# Nanobody edits against a probable molybdenum cofactor guanylyltransferase

Target, from Bacillota: MDKLSLTAVLLAGGDSKRMGTNKAFLALEGRNLVDIVFEKLDSLFSEVIVVTDRLDEFAYLPARVTTDLLNEGEKNALRGIHAGLTLSSHSSCFAVACDMPFLALSLIHCMSRFAGEFDVVVPRIGPYYQPLFAFYNKTTLEVINRQLENKKLKIVDFYSGLRLKEIGEETVRSFDPHMLSFYNINTKEDYLMAKKFYDPGKSALF

Starting nanobody, numbered sequentially: EVQLVESGGGLVQAGGSLRLSCVASGIPISLLFLAWYRQPPGNERDWVATIFKGFTAYADSVKGRFTVSRDNAKNTLYLQMNSLEPEDTATYYCWDRFYKIWGQGTLVTVSS

In silico complex, binder last:
């Protein structure tokens, strides 16, 4: 399968104190979460940008590793998306967190078909968007800058002024019947269950 | 609309047993990623057990005493609680991970 002429932005900032360690480096069957996610993204995207405040820890990845591009203010996911979009060689970026090791590449590929037409392509399950499993076009940079200036840092707040393509539950489940793409590892309980159902032999592609 | 409704709570003597039920509506339960939590009086919610497909996991405090299961035909999640202790006194909730919904809770009181 040819790689998409799109950028993946891998957000690798922040630790969960409930995990007691940097969760990017927790292992499933001997492979760190960040490595699992990176390999999936690299298989589908022609460019991967890693946004982190721990440059040395991620320097081994064969990708651009950067901090966010803002000198002041509190760290947040919107700053990570901003950095990725600014540095991207392509007009649209897929933003995802490193704590989501079960990404369904077929779902991402389906979503990518809308990335050129819409400002945001984002799954919505019930009332909840998945803003860190979504495509953002460079057209969003101006709105992101305004949101950061106004200190309105909830990602979903900036959607109201944009052309959204919502990916509904039926579409999600047709590629990912159990919605494991959205399984994020935040707690020791999450990790315990992930270890039980992780299958390293499952195809990451169509 | 996906909804979860618990039942089966009550007063029980230490050493006794109860089975809690959580009925799902709006979706087949086989498509859910479900857990039991409990909130002891005056405390935060604590994780109890998780079930996903054939996989289960338990908090250390309940391991060997509690069993989580489901019946797809009845669209119902169960928590079988054996060898109950006064420390198990709590409101028990079922929760789905992806819809981020909670049931209303069912109170379990274990008397000494």
């Amino acid at each position: 399968m040819d790689k998409l002429s799109l950028t993946a932005v891998l957000l690798a900032g922040g630790d969960s104190k409930r995990m007691g360690t940097n969760k990017a480096f927790l292992a499933l069957e001997g492979r760190n979460l960040v490595d699992i996610v990176f390999e999936k993204l690299d298989s589908l995207f022609s460019e991967v940008i890693v946004v982190t405040d721990r440059l040395d820890e991620f320097a081994y990845l064969p990708a651009r590793v950067t901090t966010d591009l803002l000198n002041e203010g509190e760290k947040n996911a919107l700053r990570g998306i901003h950095a990725g979009l600014t540095l991207s060689s392509h007009s649209s970026c897929f933003a995802v967190a490193c704590d989501m090791p079960f990404l369904a590449l077929s779902l991402i590929h389906c979503m990518s078909r809308f990335a050129g037409e819409f400002d945001v392509v984002v799954p919505r399950i019930g009332p909840y968007y998945q803003p860190l499993f979504a495509f953002y076009n460079k057209t969003t940079l101006e709105v992101i800058n305004r949101q950061l200036e106004n200190k309105k840092l909830k990602i979903v707040d900036f959607y109201s002024g944009l052309r959204l393509k919502e990916i509904g539950e039926e579409t999600v489940r047709s590629f990912d019947p159990h919605m494991l793409s959205f399984y994020n590892i935040n707690t020791k309980e999450d990790y315990l269950m992930a270890k039980k159902f992780y299958d390293p032999g499952k195809s990451a592609l169509f | 609309e996906v909804q979860l409704v618990e039942s089966g709570g009550g007063l029980v003597q230490a050493g006794g047993s109860l089975r809690l039920s959580c009925v799902a509506s709006g979706i087949p339960i086989s498509l859910l990623f479900l857990a039991w939590y409990r909130q002891p009086p005056g405390n935060e919610r604590d994780w109890v057990a998780t079930i996903f497909k054939g996989f289960t996991a338990y908090a250390d405090s309940v391991k060997g005493r509690f069993t989580v299961s489901r019946d797809n035909a009845k669209n119902t999640l169960y928590l079988q609680m054996n060898s109950l202790e006064p420390e198990d006194t709590a409101t028990y909730y079922c929760w789905d991970r992806f819809y981020k919904i909670w049931g209303q809770g069912t109170l379990v009181t274990v008397s000494s």

All structures and effects here are computed predictions, and none has been confirmed by experiment.

## CDR1 and CDR2 at the target's R173 and K196

L31→F + F55→G is predicted to bind much worse than the starting design, the first baseline. The binder's L31 rests against target R173, and its F55 against target K196 and F197. The variant cannot be placed reliably, so its contacts are unknown, though glycine has no side chain to replace the ring.

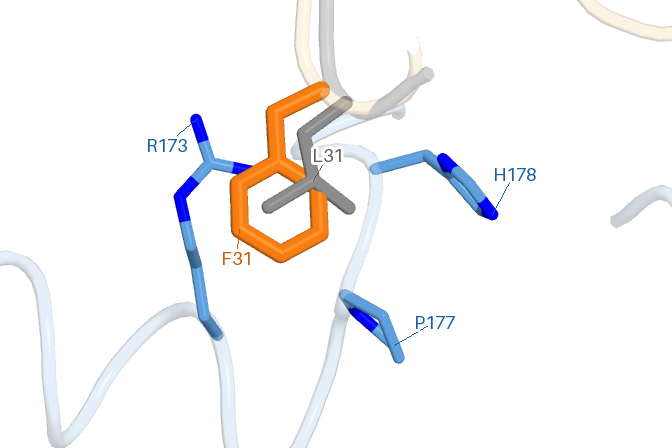
L31→F near target R173, P177 and H178, with the old side chain gray, the new one orange and target residues blue. These views use one predicted model apiece and draw its polar contacts as dashes; a bond that most other predictions lack is treated as absent in the text.

With L31→D + T50→I, predicted affinity is lower. D31 stays against target R173 and adds a backbone hydrogen bond, but no salt bridge. I50 keeps target M193 and also reaches E189. Meanwhile the binder's F33 and F98 lose target L180, and F98 loses Y183, which may outweigh the gains.

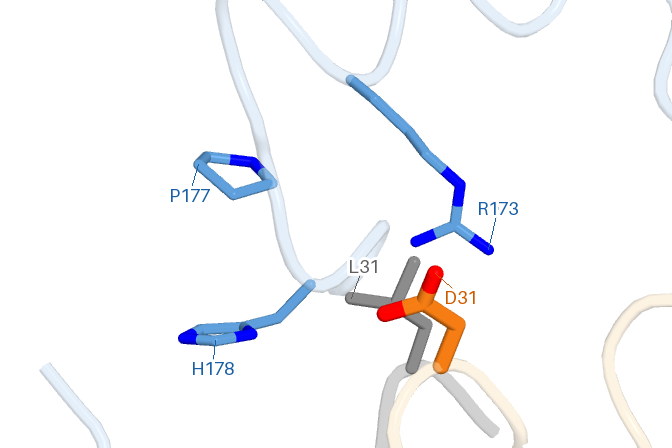
L31→D near target R173, P177 and H178.

F33→R + T56→N is predicted to be strongly deleterious. In the baseline, F33 lies against target L180, Y183 and F197, while T56 has a backbone hydrogen bond to target K196. No dependable pose emerges. A charge probably suits that hydrophobic patch poorly, but the edits cannot be separated.

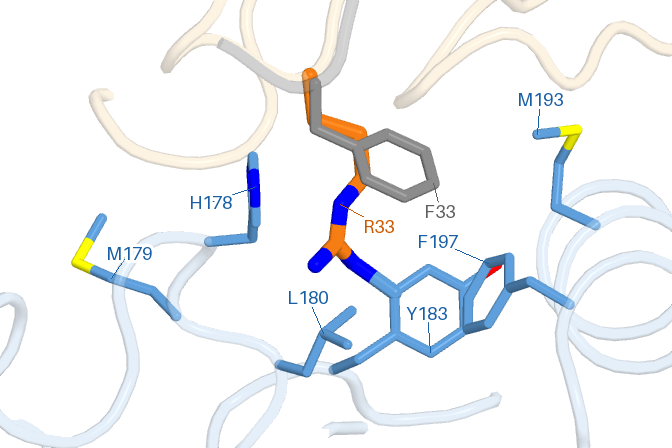
F33→R among target L180, Y183, M193 and F197.

T56→S is predicted to be neutral, and the baseline stays. The backbone hydrogen bond to target K196 gives way to glancing contact with M193 and K196, while the binder's W47 picks up target L192. Neither the bond nor threonine's methyl group appears essential.

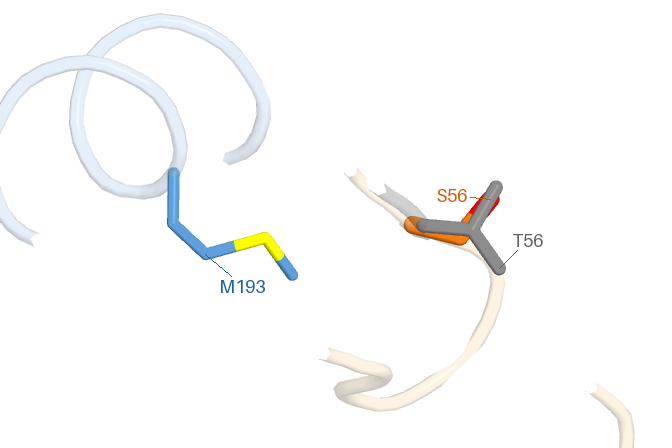
T56→S beside target M193.

## CDR3 and CDR2 along the target's H178–N184 loop

R97→K is predicted to bind better and becomes the baseline. Like arginine, lysine lies along target Y183, hydrogen-bonds to the side chain and backbone of N184, and forms a salt bridge with D190. The binder's F33 loses target L180. The smaller charged group may fit more easily, but the contacts do not explain the gain.

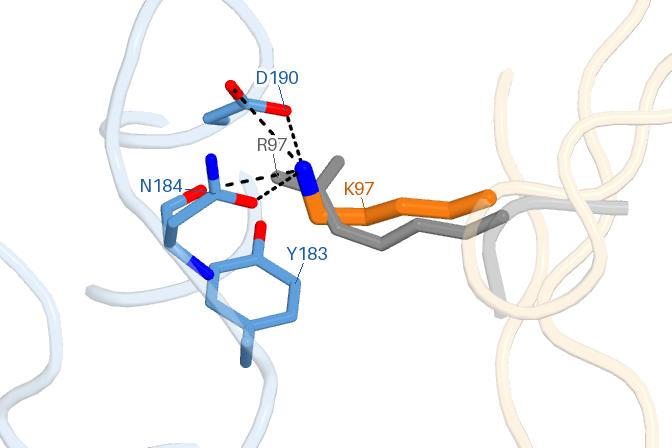
R97→K with target Y183, N184 and D190.

For L31→G + F52→Y, predicted affinity is much lower. G31 trades side-chain packing on target R173 for a backbone hydrogen bond. Y52 keeps target H178 and L180 and bonds to the H178 backbone, but loses F197. In CDR3, F98 leaves target Y183, and Y99 gains G126 but loses M179 and its bond to R173. The new polar contacts seem poor compensation.

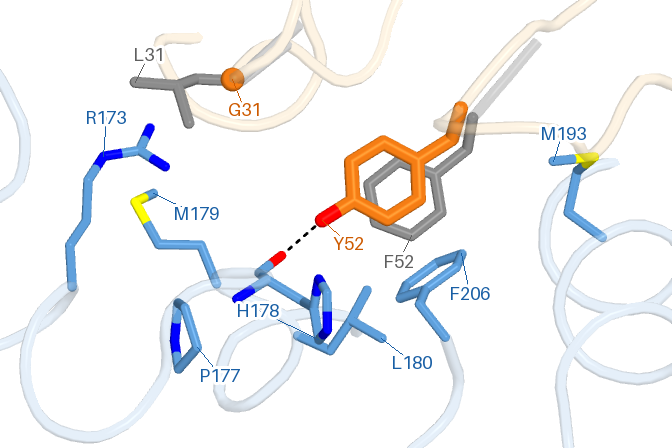
L31→G + F52→Y near target R173, H178, L180 and M193.

F98→Y + K100→I is predicted to bind far worse. F98 nestles against target M179, F182 and Y183. Tyrosine keeps only M179 of these and hydrogen-bonds to the backbone of H178 and M179. I100 sits more firmly on target Y128 than lysine does, but the binder's Y99 loses M179 and its bond to R173. The added hydroxyl may pull the ring out of its hydrophobic seat.

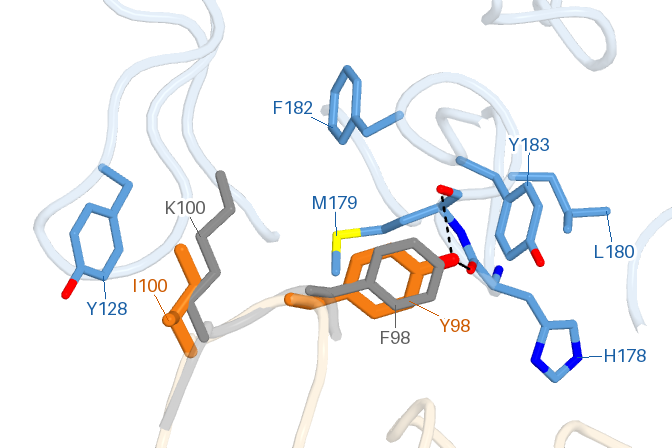
F98→Y + K100→I with target Y128, M179, F182 and Y183.

L31→V + F52→A is predicted to be highly deleterious. Both edits shrink side chains, one touching target R173 and the other spanning H178, L180 and F197. The model finds no convincing arrangement, so a cavity left by the missing ring is only a plausible cause.

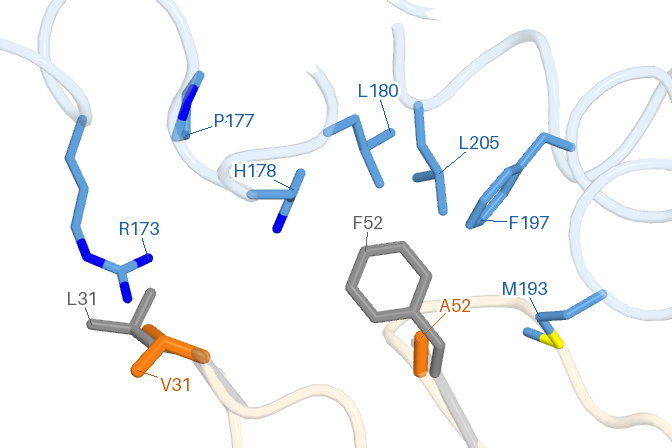
L31→V + F52→A near target R173, H178, L180 and F197.

Predicted affinity for F52→L + A57→V is far lower. L52 keeps target L180 but exchanges H178 and F197 for Y183 and M193. V57 meets the same target residues as alanine: L192, M193 and K196. The binder's F33 loses target M193 and F197, and K97 loses its bond to the N184 backbone, suggesting that the disturbance spreads beyond CDR2.

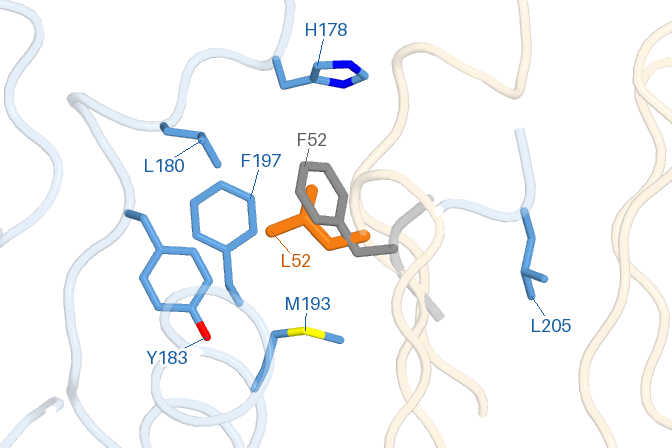
F52→L among target H178, L180, Y183, M193 and F197.

F98→E alone is predicted to bind much worse. It replaces the ring held by target M179, F182 and Y183 with a carboxylate, and no trustworthy pose results. Losing the ring and putting a charge in nonpolar surroundings are both likely to be costly.

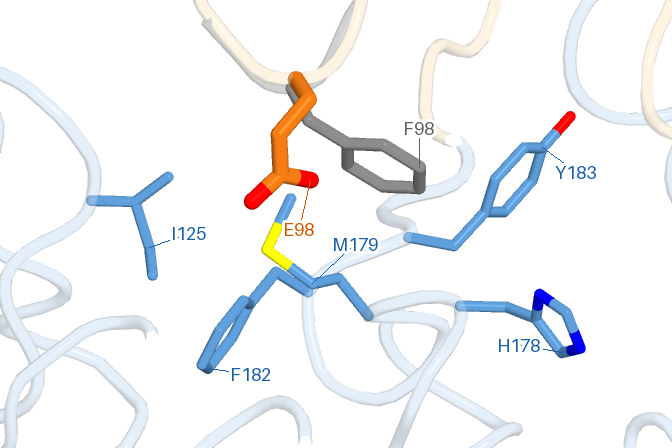
F98→E, laid onto the earlier design's pose, with target M179, F182 and Y183.

## CDR2 between the target's H178 and F197

S30→D + K53→M is predicted to be beneficial, and both edits enter the baseline. S30 has no stable contact, and D30 only brushes target H178. M53 gives up lysine's hydrogen bond to H178 but stays against it and reaches target L180, while the binder's F33 loses F197. An uncharged, flexible chain plausibly suits the leucine, although neither edit is tested alone.

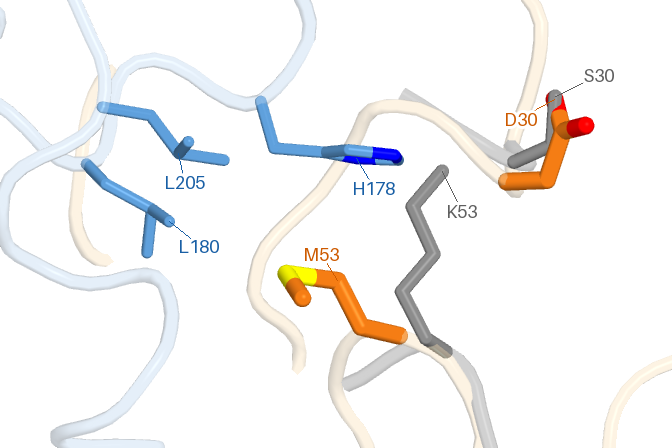
S30→D + K53→M near target H178, L180 and L205.

With A57→V + K100→R, predicted affinity is higher, and this variant becomes the baseline. V57 still meets target L192, M193 and K196, and R100 still lies on target Y128. The binder's F52 and F55 gain target M193 and its M53 gains F197, though T56 loses its backbone bond to K196. CDR2 appears to settle more closely on the helix, but the credit belongs to the pair.

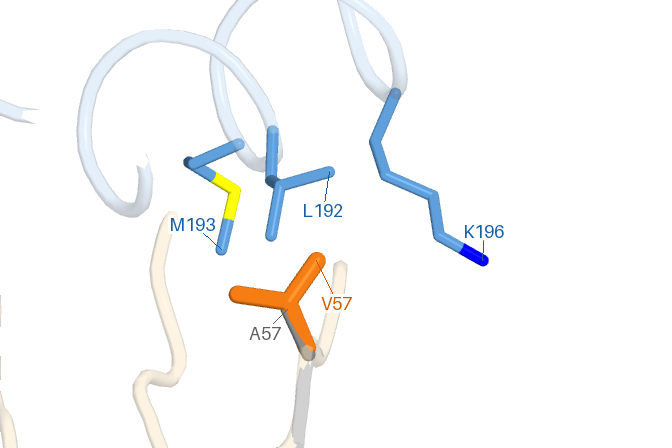
A57→V against target L192, M193 and K196.

F52→V + K97→I is predicted to bind far worse. F52 now spans target H178, L180, Y183, M193 and F197, whereas valine reaches only the last two. The binder's F33 shifts from M193 to H178 and L180. I97 makes no lasting contact and cannot supply lysine's hydrogen bonds to target N184 or its salt bridge with D190.

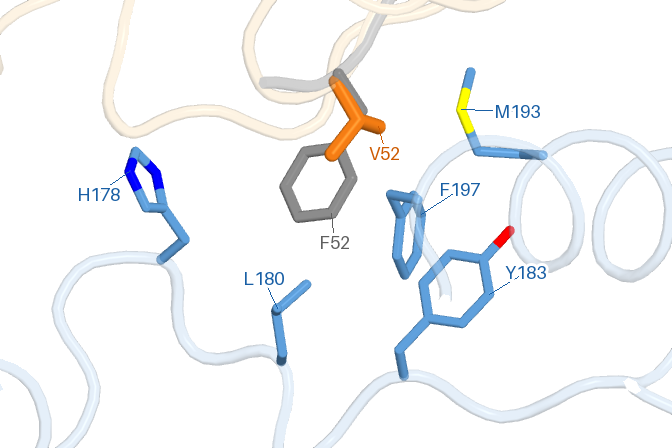
F52→V among target H178, L180, Y183, M193 and F197.

F52→L + R100→K is predicted to be deleterious. K100 keeps target Y128, but L52 loses target H178 and L180, and the binder's K97 loses Y183 and its bonds to N184. Both L52 variants disturb K97, hinting that the phenyl ring helps position the wider interface.

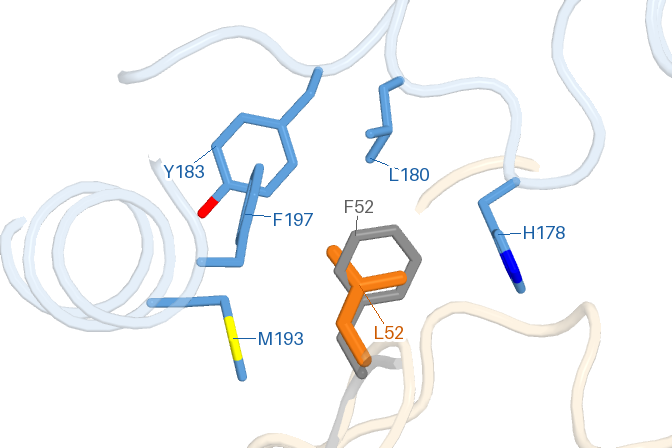
F52→L with target H178, L180, Y183, M193 and F197.

## The target's polar sites and helical face

Predicted affinity is much lower with F33→M + K97→Q. M33 keeps target Y183 but loses M193. Q97 holds no steady contact, so the links to target N184 and D190 disappear, and the binder's F98 loses F182 and Y183. Glutamine can donate hydrogen bonds, so its detachment suggests that this site needs charge or greater reach.

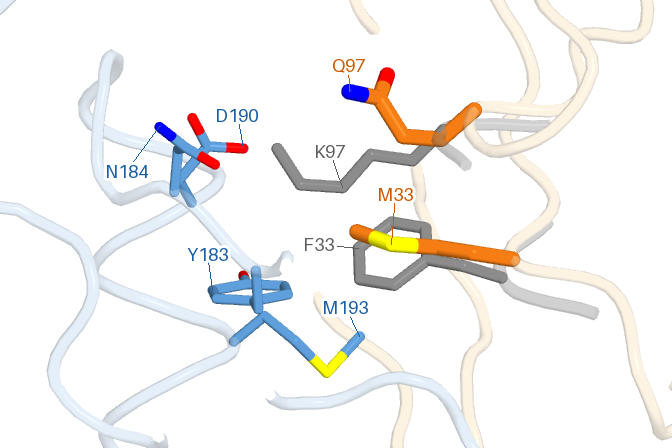
F33→M + K97→Q with target Y183, N184, D190 and M193.

L31→F + Y99→R is predicted to bind worse. F31 moves from target R173 to P177. Y99 lies on target I125 and M179 and hydrogen-bonds to E169 and R173. Arginine keeps I125, reaches G126 and forms a salt bridge with E169, but loses M179 and brings its positive charge close to R173. Repulsion may offset the new bridge.

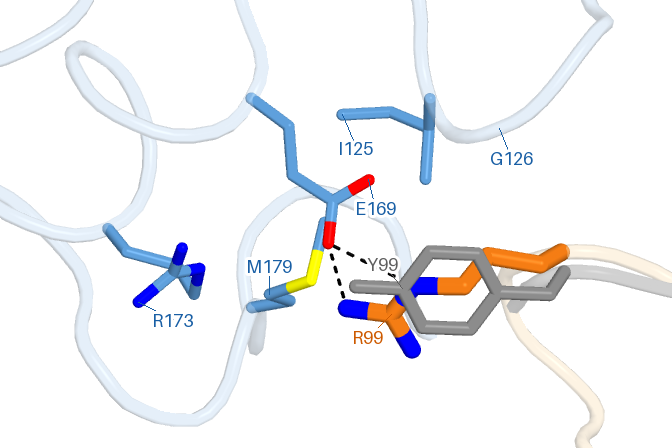
Y99→R among target I125, G126, E169, R173 and M179.

For F55→I + T56→K, predicted affinity is lower. I55 touches the same target residues as phenylalanine: M193, K196 and F197. T56 only grazes M193 and K196, and K56 makes no consistent contact. These small differences leave the loss largely unexplained.

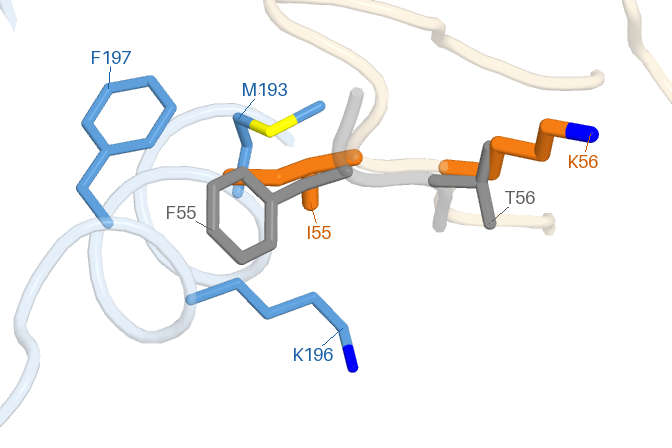
F55→I + T56→K beside target M193, K196 and F197.

## The whole interface

The best design carries S30→D + K53→M + A57→V + R97→K + K100→R. It is predicted to bind far better than the start, with a confidently modelled interface.

Final nanobody: EVQLVESGGGLVQAGGSLRLSCVASGIPIDLLFLAWYRQPPGNERDWVATIFMGFTVYADSVKGRFTVSRDNAKNTLYLQMNSLEPEDTATYYCWDKFYRIWGQGTLVTVSS

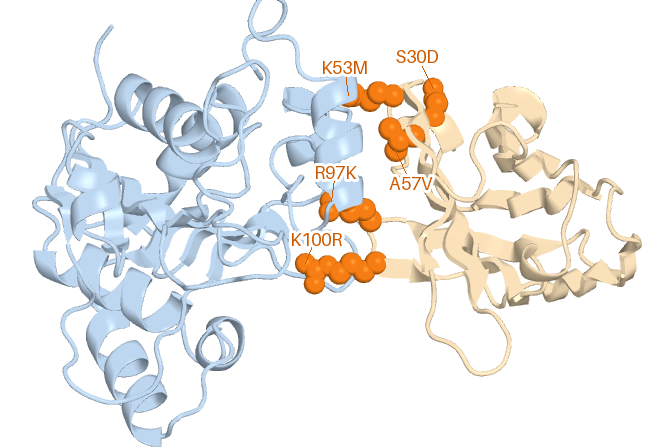
The final complex, with the target pale blue, the binder pale orange and side chains that differ from the start as orange spheres.

The predictions favor broad hydrophobic coverage of the target's H178–Y183 stretch and its helical L192, M193 and F197. Phenylalanines at binder positions 33, 52, 55 and 98 provide most of it, supported by M53, V57, T50 and framework W47. Every variant replacing one of those rings is predicted to bind worse, though only F98→E isolates the effect.

At the polar sites, the predictions favor a positive side chain at binder position 97, lysine over arginine, to engage target N184 and D190. Binder Y99 suits the oppositely charged target pair E169 and R173, probably because its neutral hydroxyl can bond to both. The best design also keeps L31 on target R173 and places R100 on Y128, while position 56 accepts threonine or serine.

The predictions argue against charges at binder positions 33 and 98, smaller side chains at 52, uncharged ones at 97, and new hydrogen bonds gained at the expense of ring packing.